# Fitting a minibinder to an ABM domain-containing protein

The site on this target, an ABM domain-containing protein, posed a mixed chemical problem. Arginines and glutamates lay among aromatic and aliphatic side chains, on a surface that ran from helices onto a strand with accessible backbone groups. A binder had to cover the nonpolar parts while compensating polar groups for the water they lost.

Target sequence: MISFTVRMRFATEDRAEIRSILQNLGAASRQEPGCGNYVAHTVESDPDTVVIYEQYRDAEALEAHRSSPHFEQWATNGLYRKMRERSLETLQEIV

Starting minibinder, 88 residues: MREFLERLRNSSDPRLRGIARAIERLAASPRPTRAQVEAVIRALKEVLEEGGITARERSAAENVLDLMSIIKHKPGQYRELIRLNLMR

The predicted pose of the binder on its target:
Amino acid sequence: MISFTVRMRFATEDRAEIRSILQNLGAASRQEPGCGNYVAHTVESDPDTVVIYEQYRDAEALEAHRSSPHFEQWATNGLYRKMRERSLETLQEIV
Amino acid sequence: MREFLERLRNSSDPRLRGIARAIERLAASPRPTRAQVEAVIRALKEVLEEGGITARERSAAENVLDLMSIIKHKPGQYRELIRLNLMR
Repeated sequence: MISFTVRMRFATEDRAEIRSILQNLGAASRQEPGCGNYVAHTVESDPDTVVIYEQYRDAEALEAHRSSPHFEQWATNGLYRKMRERSLETLQEIV
Repeated sequence: MREFLERLRNSSDPRLRGIARAIERLAASPRPTRAQVEAVIRALKEVLEEGGITARERSAAENVLDLMSIIKHKPGQYRELIRLNLMR
């Protein structure tokens, strides 16, 4: 199981668009057979920041996610064109 | 995300400095290839596996590896995406 969070920051004027993008990306990602979890959050103390918790069965599943049409549409052509900051933190599952 | 590439570029570890220079050359290349992108990915994975780097260097290498691993799926856009995601 591969688990990580992605934290991204966006311009305030993009909030509604980013919310819509993540709703579409999240819905499609959760339909992937290799996706265990995909949950996007805003940060209450900084609403211009999102945190996405992602979980994939294995490396092949993660590659399938990253090469998918919905990733290209919503991540590559959406989020990654608009993000101002991005960081990834890899996780090791305790439970 | 310029901070992660800069951390590699300024590292005391010659492996990380070499990786940063390779990425910078891809960002300056008129036609960066998939093989060149994959070589950077492979070098990052090797350093992360071998270790001997600080926690901050590991974090930067992991972030750069993640972005390069996404970029490899977009042939024809490598230069643009490297500049946008690693150098801005």

Every structure and every effect on binding described here was computed rather than measured. Each trial edited the best design so far, called the parent sequence, and was compared with it.

## Trial 1: N63F+D66A

My read on N63F+D66A was a predicted loss in affinity. In binder helix 4, Asn63 had lain against target Ser87 and Leu88 and hydrogen-bonded to the Leu88 backbone, while Asp66 had formed salt bridges with target Arg66 and Arg86. Neither phenylalanine nor alanine can supply those polar interactions, a plausible cause of the loss. The variant could not be placed reliably, so its contacts were unknown, and the pair was discarded.

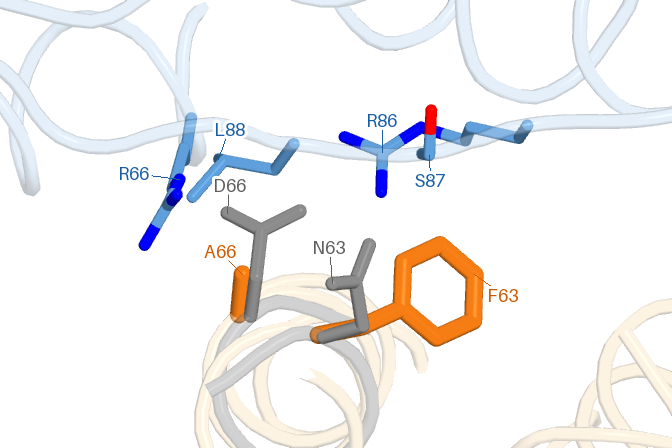
N63F+D66A laid onto the parent's pose near target Arg66, Arg86, Ser87 and Leu88, with old side chains gray, new ones orange and target residues blue. The close-ups each come from a single predicted structure, whose polar contacts are dashed; the discussion ignores those that don't recur across predictions.

## Trial 2: K72M

Relative to the parent sequence, K72M did not appreciably alter the modelled association. Binder Lys72, in helix 4, had formed a salt bridge with target Glu63, which methionine only grazed. The hydrogen bond from binder Gln77 to target Arg81 also disappeared, suggesting that neither link contributed much. Lysine stayed.

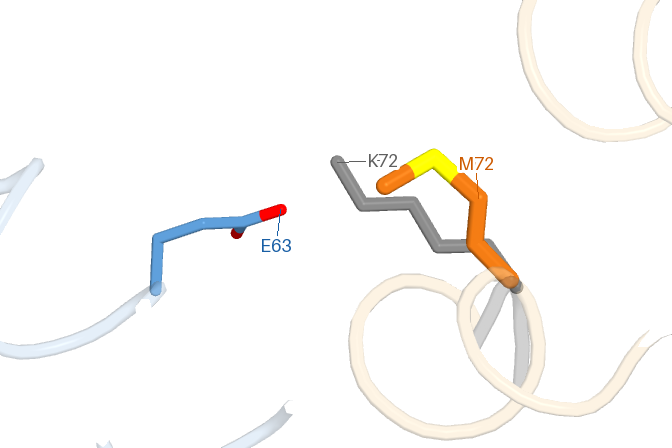
K72M beside target Glu63.

## Trial 3: M1V

When M1V was introduced, the computed verdict for binding was no real change. The binder's first residue had rested against target Met83, Glu85 and Arg86, and the shorter valine reached only the latter two. Elsewhere, binder Leu81 met target Thr76. Methionine's extra reach seemed dispensable, but the edit was not kept.

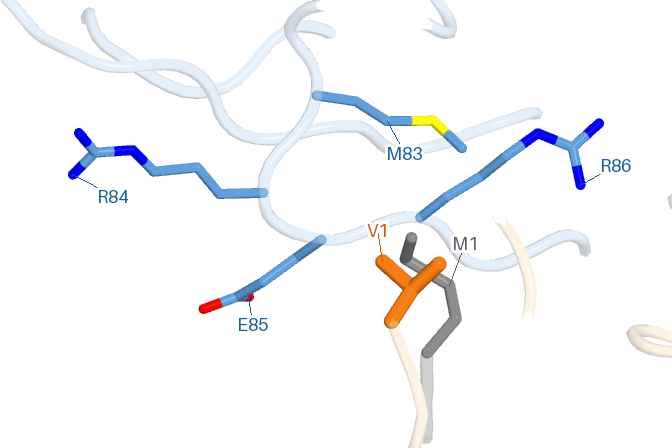
M1V near target Met83, Arg84, Glu85 and Arg86.

## Trial 4: Q77M

As for Q77M, the variant was predicted to bind much like the parent sequence, which was retained. Binder Gln77, in the loop between helices 4 and 5, had hydrogen-bonded to target Arg81, whereas methionine hardly reached it. Such a bond may be worth little when water can take its place.

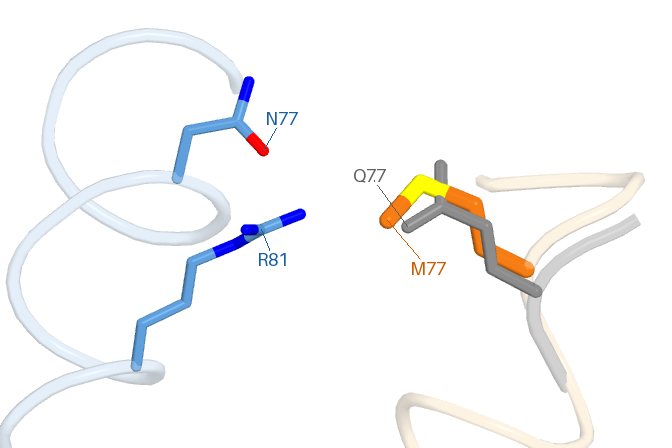
Q77M near target Asn77 and Arg81.

## Trial 5: K74Y

The bottom line on K74Y was improved predicted binding. In the same binder loop, Lys74 had touched target Glu72 and Thr76, forming a salt bridge with the glutamate. Tyrosine gave up the charge pair but stayed against both residues, and it hydrogen-bonded to target Thr76 and the backbone of target Arg66. Binder Leu81 also gained contact with that threonine. A rigid ring with a polar tip probably suited this spot better than a flexible cation. The edit entered the parent sequence.

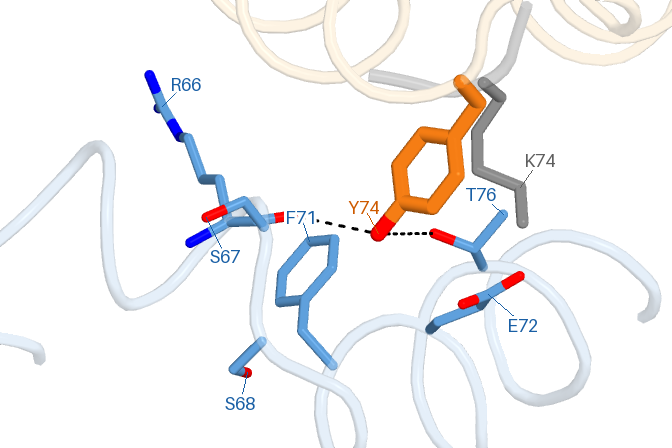
K74Y among target Arg66, Phe71, Glu72 and Thr76.

## Trial 6: D66P+K72M

The outcome of D66P+K72M was a large predicted loss of binding, and the pair was rejected. The edits removed the charges that had paired with target Arg66, Arg86 and Glu63, and no trustworthy arrangement of the complex emerged. K72M alone had been neutral in an earlier parent, so suspicion fell on proline, which also lacks a backbone amide hydrogen and could have distorted binder helix 4.

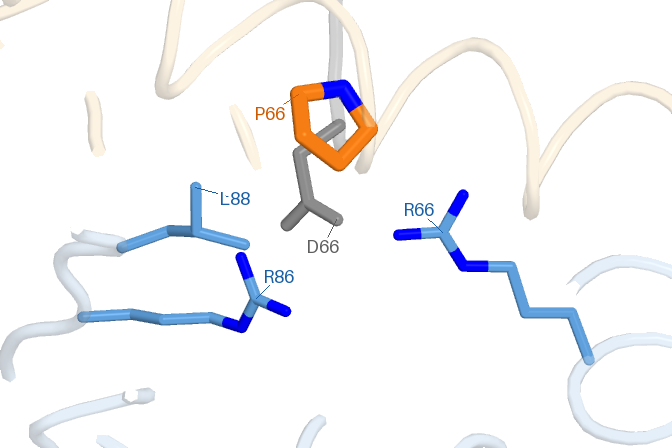
D66P laid onto the parent's pose near target Arg66, Arg86 and Leu88.

## Trial 7: D66I+L67F

I read D66I+L67F as a steep loss in computed affinity. Binder Asp66 had paired with target Arg66 and Arg86, and its helix neighbour Leu67 had leaned on the latter arginine. Isoleucine offered no countercharge, and phenylalanine may have crowded the site. With the variant's position uncertain, these explanations could not be separated. Neither edit was kept.

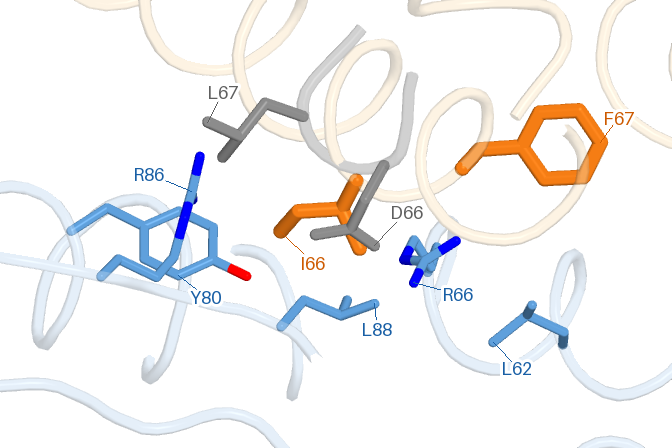
D66I+L67F near target Arg66, Tyr80, Arg86 and Leu88.

## Trial 8: F4H+Y74H

Compared with the parent sequence, F4H+Y74H strengthened the predicted association. In binder helix 1, Phe4 had rested on target Ser87, while His4 instead hydrogen-bonded to the backbone of target Arg86. Binder His74 preserved the contacts with target Glu72 and Thr76, including the bond to the threonine, but lost the bond to the target Arg66 backbone. Binder Met1 and Ser69 newly touched target Arg84 and Arg66, respectively.

A polar ring may have complemented the target strand better than a phenyl group, although neither edit was tested alone. Both were carried forward.

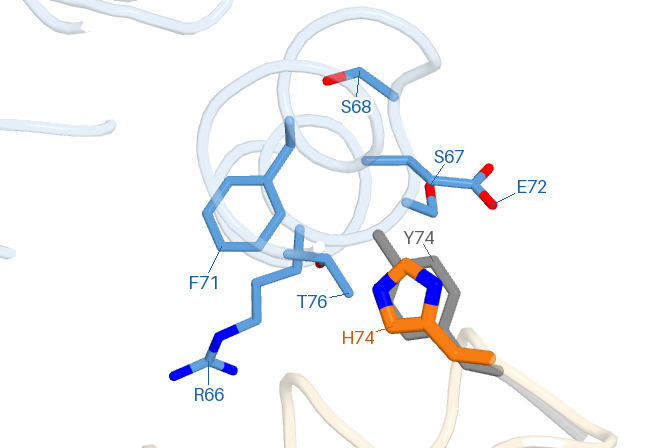
Y74H among target Arg66, Phe71, Glu72 and Thr76.

## Trial 9: K72R

With K72R introduced, the verdict was essentially unchanged predicted binding. Arginine reproduced the salt bridge from binder Lys72 to target Glu63. Together with the methionine result, this suggested a tolerant position. The parent sequence kept lysine.

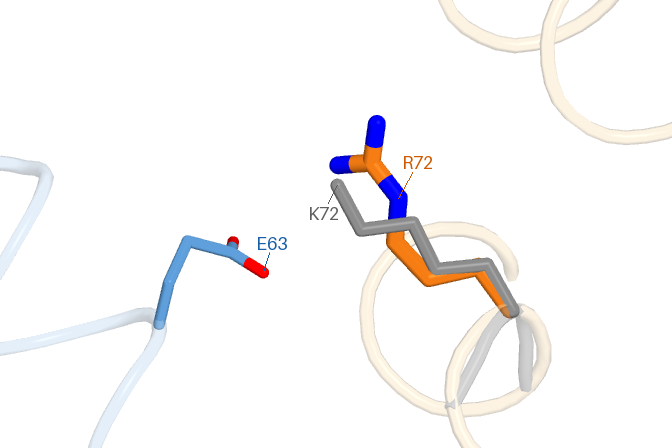
K72R beside target Glu63.

## Trial 10: D66E+E80L

Carrying D66E+E80L, the binder was expected to hold the target far more loosely. Binder Glu66 still paired with target Arg66 and touched target Leu88, but the bridge to target Arg86 was gone. In binder helix 5, Leu80 only brushed target Arg81, where Glu80 had made a salt bridge. Binder Ser69 and Leu84 also lost contact with target Arg66 and Arg81, respectively. Poorer charge pairing at either place could have been responsible, and both edits were dropped.

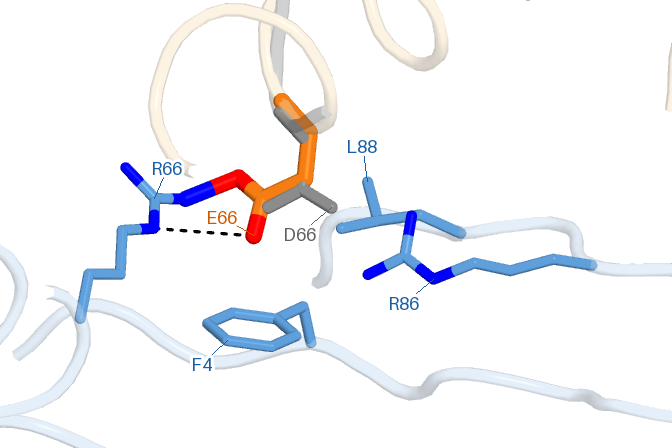
D66E near target Phe4, Arg66, Arg86 and Leu88.

## Trial 11: L67K+Q77F

The upshot of L67K+Q77F was much poorer modelled binding. Binder Lys67 lay against target Arg86 as leucine had, but now brought like charges together. Binder Phe77 lost glutamine's bond to target Arg81 and found no lasting partner, and binder Met1 left target Arg84. Since losing the glutamine had been tolerated before, repulsion seemed the likelier cause, though it was not isolated. The pair was set aside.

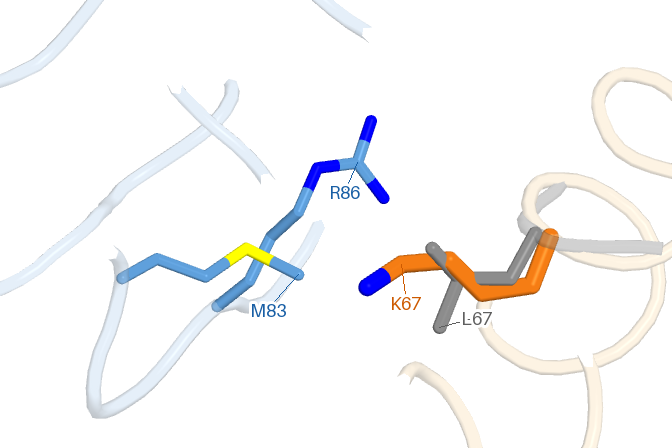
L67K near target Met83 and Arg86.

## Trial 12: H4K

H4K resulted in a large loss of computed binding and was rejected. Binder His4 had bonded to the backbone of target Arg86, whereas lysine merely skimmed that residue and target Ser87. Binder Met1 came away from target Met83, Arg84 and Glu85, and a bond gained from binder Arg88 to the target Met83 backbone did not compensate. A flexible cation was probably a poor match for this arginine-bearing strand.

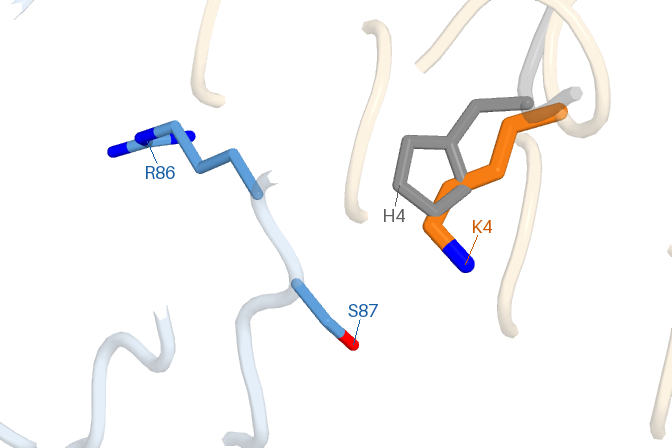
H4K beside target Arg86 and Ser87.

## Trial 13: N85Y

My reading of N85Y was a predicted gain in affinity. In binder helix 5, Asn85 had touched target Met83, and tyrosine extended that contact to target Tyr80. Binder His4 also settled against target Ser87, while binder Leu81 left target Thr76. The broad ring probably covered the aromatic and sulfur-containing patch better than a small amide could. The edit joined the parent sequence.

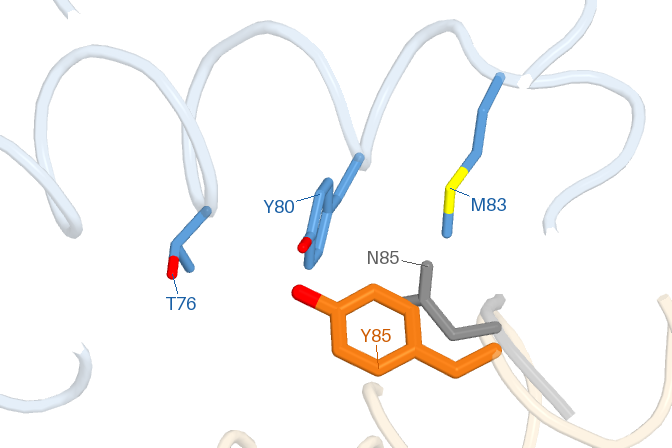
N85Y near target Thr76, Tyr80 and Met83.

## Trial 14: D66T

Against the parent sequence, D66T greatly weakened the modelled association. Threonine still touched target Leu88 but lost the salt bridges to target Arg66 and Arg86, and binder Ser69 parted from the former. New interactions, from binder Leu67 to target Tyr80 and from binder Tyr85 to the target Thr76 backbone, did not offset this. As a lone edit, it gave the clearest sign that these arginines needed an acidic partner. Aspartate stayed.

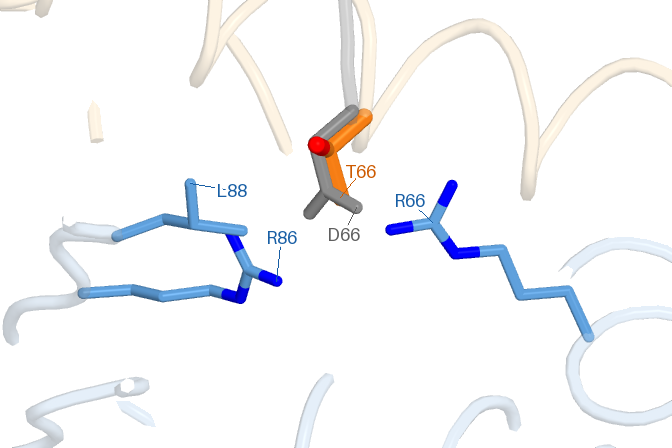
D66T near target Arg66, Arg86 and Leu88.

## Trial 15: H4E+S69D

Once H4E+S69D was introduced, the predicted verdict was severe impairment. In binder helix 4, Asp69 turned serine's contact with target Arg66 into a salt bridge. Binder Glu4, however, scarcely met target Arg86, losing histidine's backbone bond and its contact with target Ser87. Binder Glu62 lost a hydrogen bond to target Thr90, while binder Leu67 and Tyr85 made the same gains as with D66T. Losing histidine may have outweighed the new charge pair, but the edits were not separated, and neither was kept.

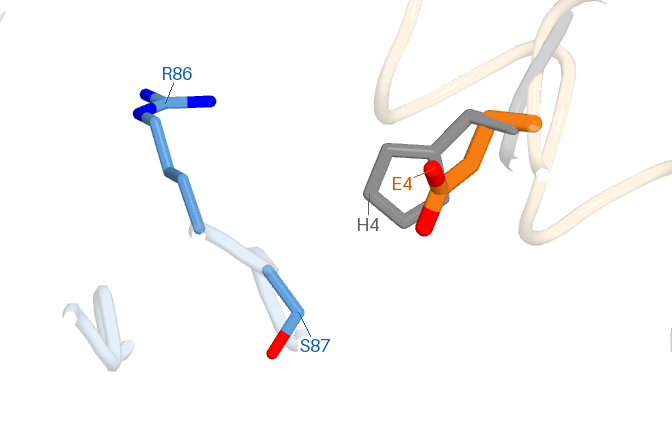
H4E beside target Arg86 and Ser87.

## Trial 16: E46R

In the case of E46R, the binder was computed to hold the target about as well as the parent sequence did. Neither side chain at this position in binder helix 3 made persistent target contact, which probably explained why reversing the charge mattered so little. Glutamate was retained.

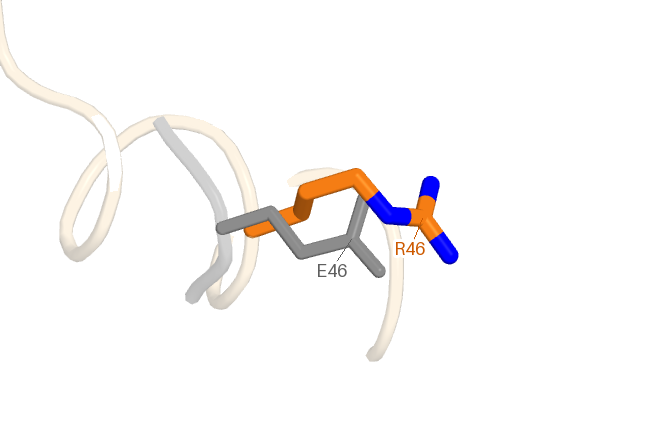
E46R, with no target residue close enough to be drawn.

## Trial 17: N63T

For N63T, the bottom line was far poorer predicted binding. Like binder Asn63, threonine touched target Ser87 and bonded to the target Leu88 backbone, but it no longer nestled against that leucine. Binder His4 lost contact with target Ser87 and binder Glu62 lost its bond to target Thr90, although binder Tyr85 gained one to the target Thr76 backbone. A β-branched residue in helix 4 may have disturbed the fit along the strand, though the contacts only partly explained so large a drop. Asparagine stayed.

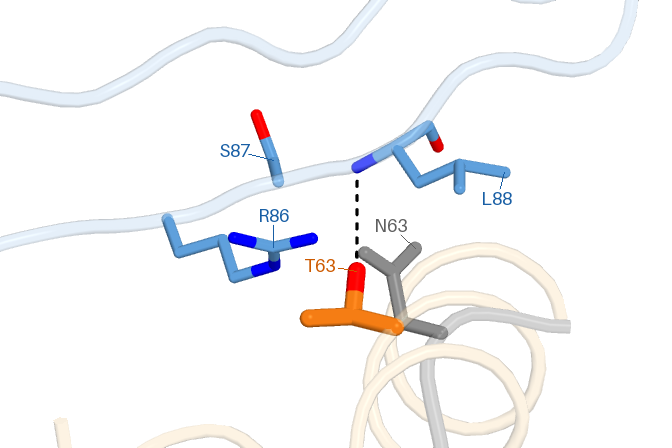
N63T near target Arg86, Ser87 and Leu88.

## Trial 18: Y85R

The outcome of Y85R was a heavy loss of modelled binding. Arginine kept tyrosine's contact with target Tyr80 but not with target Met83. Binder Gln77 and Leu84 disengaged from target Arg81, as did binder His4 from target Ser87. A cation probably covered the nonpolar patch poorly and may have been repelled by target Arg81. The edit was discarded.

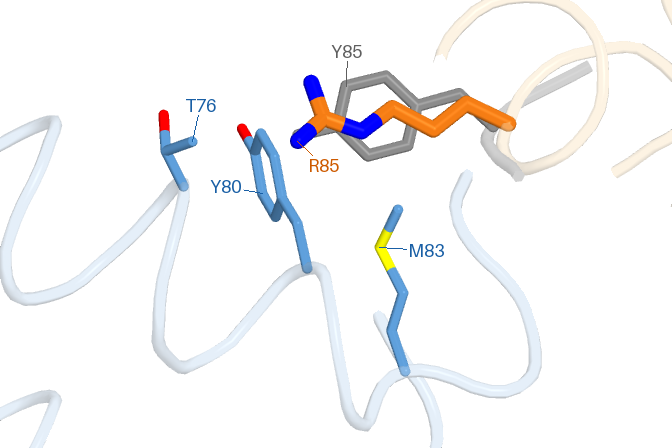
Y85R near target Thr76, Tyr80 and Met83.

## The resulting design

The best design was that of trial 13, which differed from the start by F4H+K74H+N85Y and was predicted to bind far better.

Final sequence: MREHLERLRNSSDPRLRGIARAIERLAASPRPTRAQVEAVIRALKEVLEEGGITARERSAAENVLDLMSIIKHHPGQYRELIRLYLMR

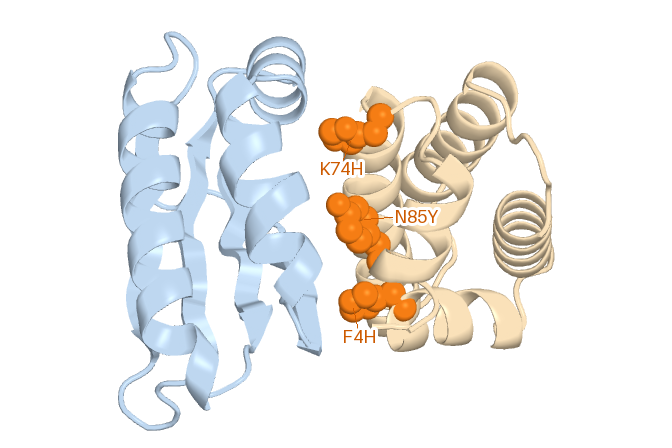
The whole final complex, with the target pale blue, the binder pale orange and the side chains changed by F4H+K74H+N85Y as orange spheres.

## What this target wants from a binder

The predictions favored an interface built on binder helix 4. There, Asp66 paired with target Arg66 and Arg86, and every variant that replaced it fared worse, while Asn63 fitted against the target strand. Binder Leu67 supplied an uncharged neighbour for target Arg86. Binder Ile70 lay against target Arg66, Phe71 and Tyr80, and binder His73 bonded to target Glu63, though neither was varied.

Around that helix, the predictions favored rings capable of hydrogen bonding: histidine at binder position 4 for the strand backbone, histidine or tyrosine at 74 for target Thr76, and tyrosine at 85 to cover target Tyr80 and Met83. Keeping binder Glu80 opposite target Arg81 also looked prudent.

The predictions disfavored positive charge at binder positions 4 and 85 and, on the weaker evidence of paired edits, lysine at 67 and glutamate at 4. The single edits tried at binder positions 1, 46, 72 and 77 left expected binding largely unchanged.